The target was a DUF302 domain-containing protein from Tissierellia bacterium.

Target sequence: MNIIYEKTTDKSVAQAIESVKAELKKREFGVLFELDMKAKLQEHDLELNGHAVIMDVCNPKQAQKVLNESLSVGYFLPCKIAVFSRDGKTTIGTLLPSELMEQMPGLDLKETAEAVEQVLRESVDAAANS

Starting nanobody (VHH), numbered sequentially: QVQLVESGGGLVQPGGSLRLSCAASGFTISAFDTYWVRQAPGKGPEWLSHMEGFTGSTKYTDSVKGRFTISRDNAKNTLYLQMNSLKPDDTAVYYCVALSNWEGEEYYWGQGTQVTVSS

All structures and binding outcomes here were computed, not measured.

The first step was Asn101Arg in the nanobody's CDR3. The starting design had no reliable pose, so Asn101 had no contacts to assign. Predicted binding came out level with the start, which remained the working design. Arg101 made a backbone hydrogen bond to target Glu28 but sat near the like-charged target Lys61, and the two effects may have offset each other.

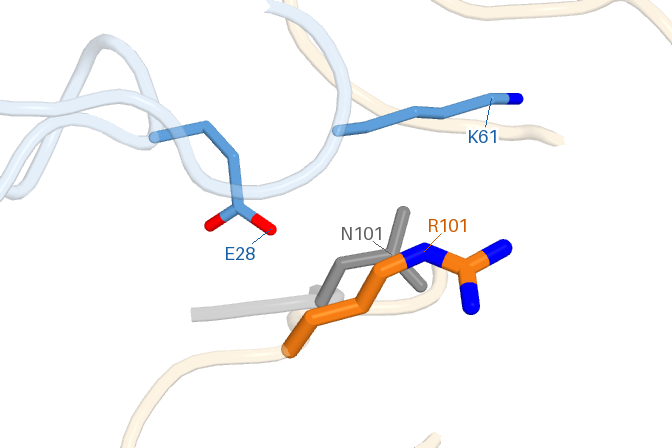
Asn101Arg with target Glu28 and Lys61, showing the old side chain in gray, the new one in orange and target residues in blue. Only one of the repeated predictions is pictured each time, with dashes for its possible hydrogen bonds; the description keeps to bonds found in a majority of the models.

Next came Phe32Tyr in CDR1 with Gly104Asp in CDR3, neither at a position with known partners. Introducing the pair lowered predicted binding, and both were dropped. The placement was still uncertain, so no contacts explained the loss, and neither substitution could be singled out.

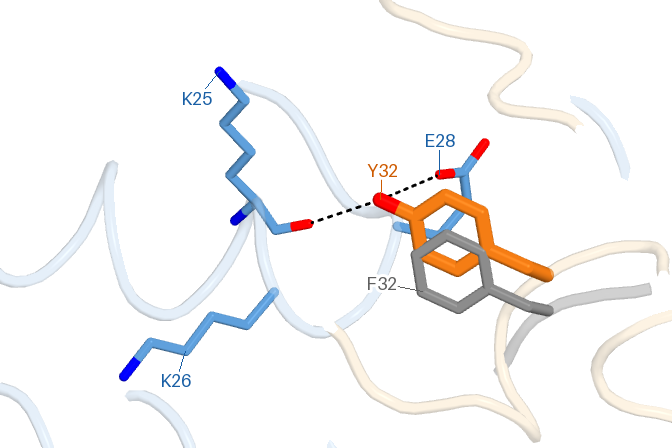
Phe32Tyr with target Lys25, Lys26 and Glu28.

Phe32Trp then put a larger ring at the same unplaced CDR1 position. The binder bearing it was predicted to underperform the working design and was set aside. It too lacked a dependable pose, leaving no structural explanation.

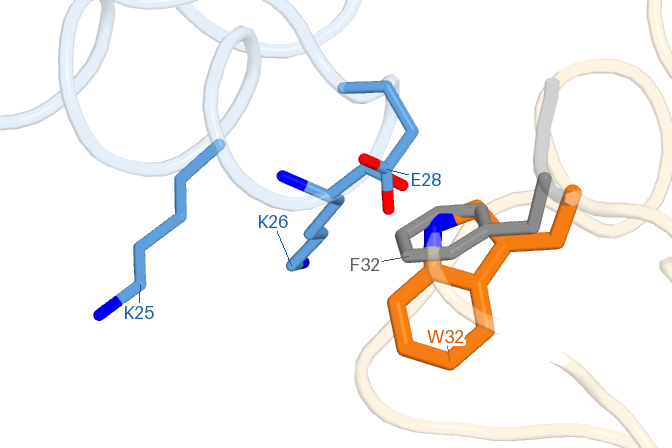
Phe32Trp with target Lys25, Lys26 and Glu28.

Ser100Arg replaced a small CDR3 residue, also without assignable contacts, with a long, positive one. The prediction was probably a worse binder, so Ser100 stayed. Again the model settled on no clear placement that could show why.

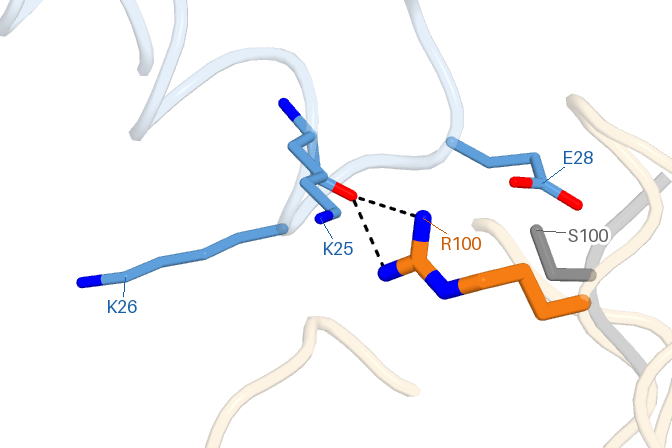
Ser100Arg with target Lys25, Lys26 and Glu28.

Thr28Phe swapped a small polar CDR1 residue with no established partners for an aromatic one. With it, predicted binding improved, and this became the working design. The nanobody now had a defined pose, in which its Phe28 lay against target Lys26 and Arg27 and made a backbone-to-backbone hydrogen bond with Lys26. Lysine and arginine have long hydrocarbon stems beneath their charged tips, and a hydrophobic side chain probably covered these better than threonine could.

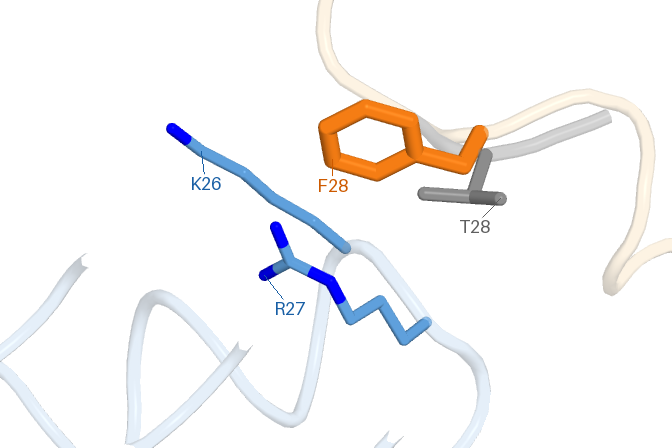
Thr28Phe with target Lys26 and Arg27.

Ala31Tyr enlarged a CDR1 residue that rested against target Arg27. The result was a predicted gain over the working design, and it was carried forward. Tyr31 kept the Arg27 contact, reached target Val119 and hydrogen-bonded to target Glu122, while the binder's Phe32 picked up packing against target Lys26 and Arg27. Tyrosine likely suited this spot because its ring could cover nonpolar surface while its hydroxyl met an acidic partner beyond alanine's reach.

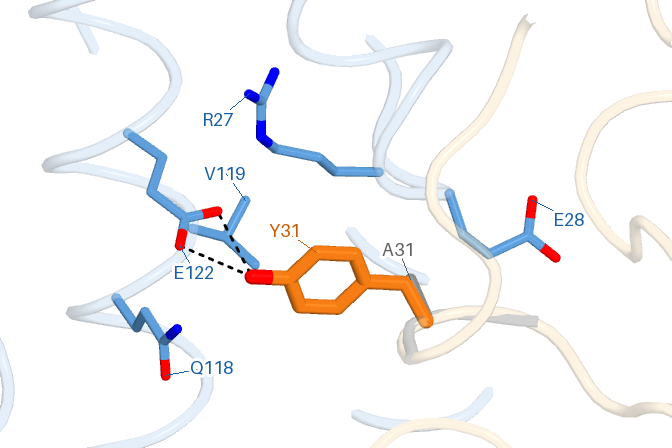
Ala31Tyr with target Arg27, Val119 and Glu122.

The following step combined Phe28Ile in CDR1 with Phe54Tyr in CDR2. Phe28 had been touching target Lys26 and Arg27, and Phe54 target Phe29, Asn59, Gln62 and Val119. Introducing both left predicted binding about the same, so the working design stood. Ile28 kept the backbone bond to Lys26 and the packing on Arg27. Tyr54 hydrogen-bonded to the Arg27 backbone but retained only Val119 as a packing partner, so the new bond may have made up for lost packing.

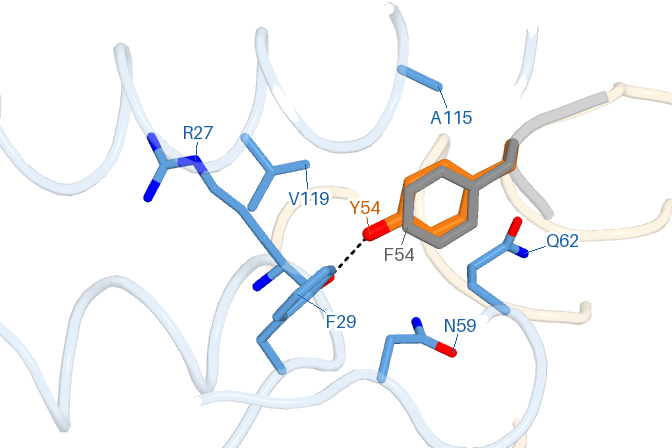
Phe54Tyr with target Arg27, Phe29, Asn59, Gln62 and Val119.

Phe54Tyr was then tried alone, again replacing the ring that sat against target Phe29, Asn59, Gln62 and Val119. This binder was predicted to perform like the working design, and Phe54 was retained. Tyr54 bonded to the target's Arg27 backbone and touched Gln62, Ala115 and Val119, but left Phe29 and Asn59. It looked like an even exchange of contacts.

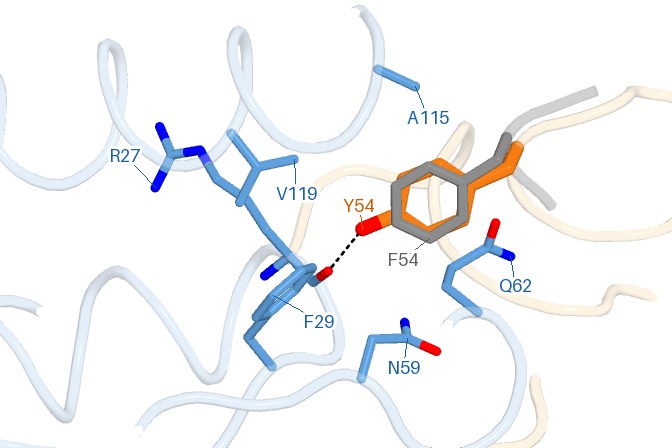
Phe54Tyr with target Arg27, Phe29, Gln62, Ala115 and Val119.

Phe28Ile also had a step to itself, removing the ring that lay on target Lys26 and Arg27. By prediction this was probably a neutral change, and it was not adopted. Ile28 gave up packing on Lys26 but preserved the backbone bond to it and the Arg27 contact. That suggested the position needed hydrophobic bulk more than an aromatic ring as such.

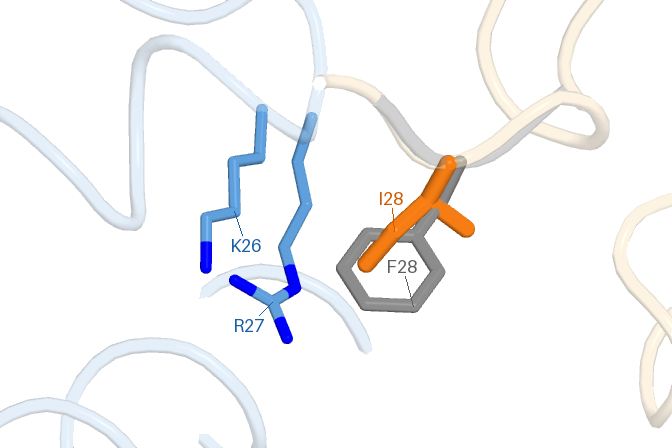
Phe28Ile with target Lys26 and Arg27.

Phe32Trp in CDR1 was next paired with Glu103Asp in CDR3. Phe32 had been resting on target Lys26, Arg27 and Glu28, whereas Glu103 had no lasting contact. With both substitutions, predicted binding improved, and they entered the working design. Trp32 hydrogen-bonded to the target backbone at Lys25 and Lys26 and packed against Lys25 and Glu28. Asp103 formed a salt bridge with Lys25, which the binder's Trp102 now touched too, although its Phe54 lost target Asn59.

The gain plausibly came from gathering these residues around Lys25, but this step could not divide the credit. Phe32Trp had fared worse in the starting design, so any benefit from it apparently depended on Asp103 or on the pose established since then.

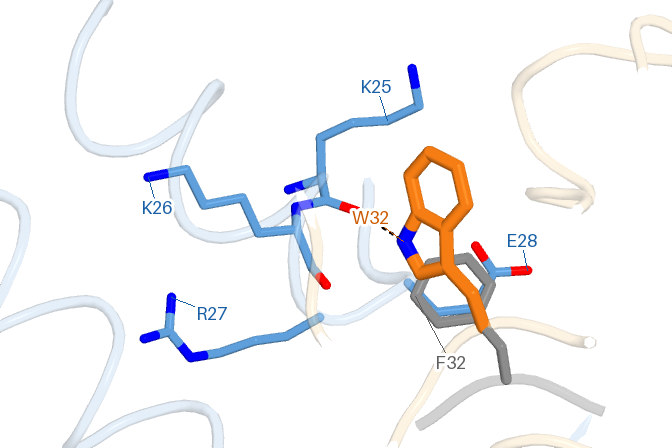
Phe32Trp with target Lys25, Lys26, Arg27 and Glu28.

Trp32Tyr changed the residue that bonded to the target's Lys25 and Lys26 backbone and leaned on Lys25 and Glu28. The outcome was a predicted loss relative to the working design, so tryptophan stayed. Tyr32 held only the Lys25 backbone bond and the Glu28 packing. The binder's Trp102 also lost its contacts with target Lys25 and Glu28, and new packing from binder Phe27 on target Lys26 and binder Phe54 on target Asn59 did not compensate. In this pose, the larger ring seemed to support CDR3 as well as making its own contacts.

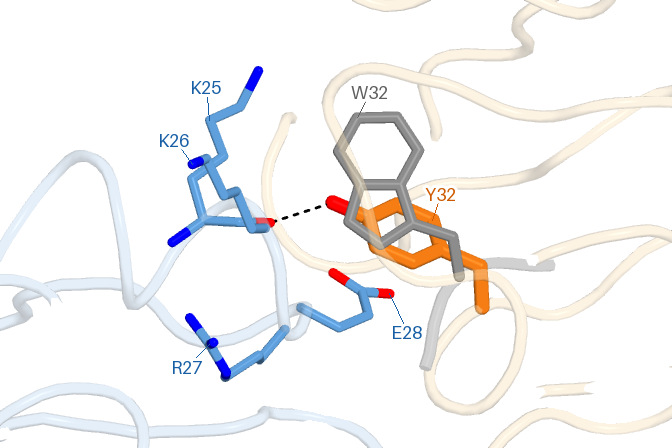
Trp32Tyr with target Lys25, Lys26 and Glu28.

Leu99Lys and Asn101Arg were made together in CDR3. Leu99 had no persistent target contact, while Asn101 held target Glu28 through backbone and side-chain hydrogen bonds. Introducing the pair raised predicted binding, and both were kept. Lys99 made no regular contact either. Arg101 preserved the backbone bond to Glu28 and packed against target Lys61 despite their like charges. The binder's Phe54 regained target Asn59, but its Asp33 lost a salt bridge with Lys61.

These mixed changes did not clearly explain the gain. Asn101Arg alone had been neutral in the starting design and Leu99Lys was never isolated, so neither could take the credit.

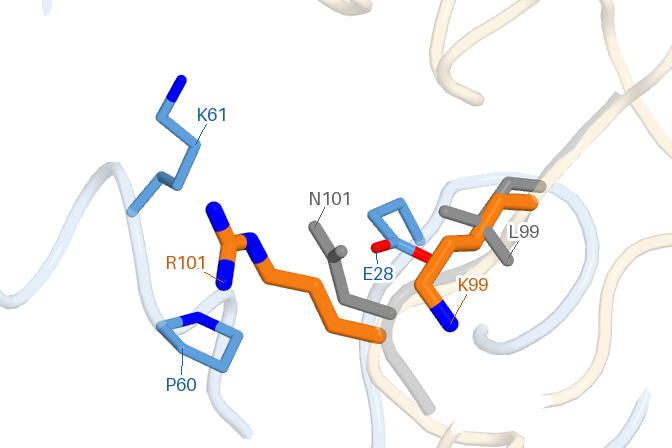
Asn101Arg, made alongside Leu99Lys, with target Glu28, Pro60 and Lys61.

Phe54Tyr was tested on this updated background, where Phe54 touched target Phe29, Asn59, Gln62 and Val119. The binder bearing it was expected to perform about as well as the working design, which went unchanged. Tyr54 again bonded to the target's Arg27 backbone and packed only on Val119, consistent with trading packing for a hydrogen bond at no net benefit.

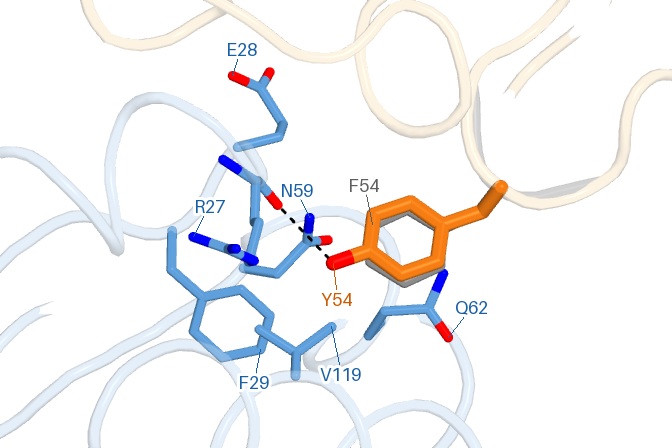
Phe54Tyr with target Arg27, Phe29, Asn59, Gln62 and Val119.

Glu52Arg in CDR2 came with Trp102Asn in CDR3. Glu52 had formed a salt bridge with target Lys61. Trp102 had spread across target Lys25, Glu28, Phe29, Gly30, Leu32 and Pro60, and bonded to the Glu28 backbone. The prediction pointed to a far worse binder, and both were discarded. Arg52 put a positive charge beside Lys61. Asn102 hydrogen-bonded to Glu28 but packed only against Phe29, and the binder's Trp32 lost its packing on Lys25. Charge repulsion and the loss of a broad nonpolar contact were both plausible causes, though their shares could not be separated.

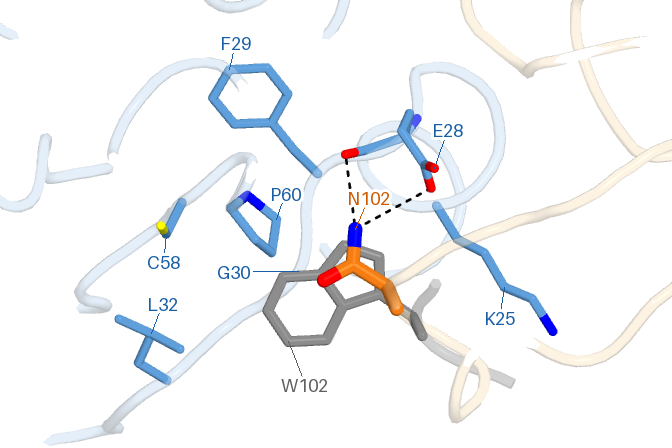
Trp102Asn with target Lys25, Glu28, Phe29, Gly30, Leu32 and Pro60.

Asp103Glu lengthened the CDR3 side chain that formed a salt bridge with target Lys25. With it, predicted binding weakened, so Asp103 remained. Glu103 kept the bridge and packed against Lys25 itself, but the binder's Trp32 and Trp102 both lost their packing on that lysine, and Trp102 also left target Leu32. The shorter acid probably held Lys25 while leaving room for the tryptophans.

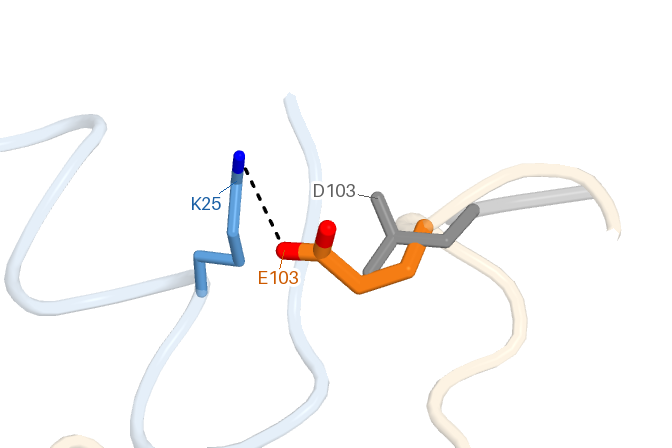
Asp103Glu with target Lys25.

The best design overall carried Thr28Phe, Ala31Tyr, Phe32Trp, Leu99Lys, Asn101Arg and Glu103Asp. It had a confidently modelled interface and was predicted to bind far better than the start.

Final sequence: QVQLVESGGGLVQPGGSLRLSCAASGFFISYWDTYWVRQAPGKGPEWLSHMEGFTGSTKYTDSVKGRFTISRDNAKNTLYLQMNSLKPDDTAVYYCVAKSRWDGEEYYWGQGTQVTVSS

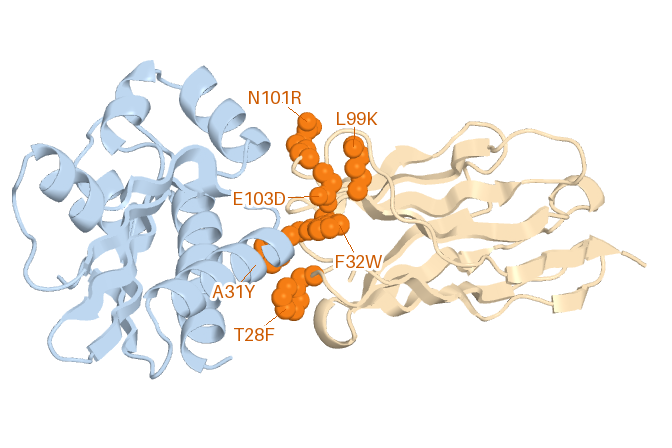
The final complex, with the target in pale blue, the binder in pale orange and side chains that differ from the start as orange spheres.

The predictions favored a binder that covered the target from Lys25 to Gly30 and reached toward Lys61, Val119 and Glu122. In CDR1, that meant a hydrophobic Phe or Ile at position 28 against target Arg27, Tyr31 extending to target Val119 and Glu122, and, once the pose was established, Trp32 along the target's Lys25 and Lys26 backbone. In CDR2, the favored design paired Glu52 with target Lys61 and accepted either Phe or Tyr at position 54.

In CDR3, the predictions favored the broad ring of Trp102 and the short acid Asp103 beside target Lys25, with Ser100 and Arg101 hydrogen-bonding to target Glu28. Lys99 and Arg101 were supported only as a pair. The changes to avoid were Tyr at binder position 32, the longer Glu at 103, Arg at 100 (tested only in the starting design), and above all reversing the charge at 52 while shrinking Trp102.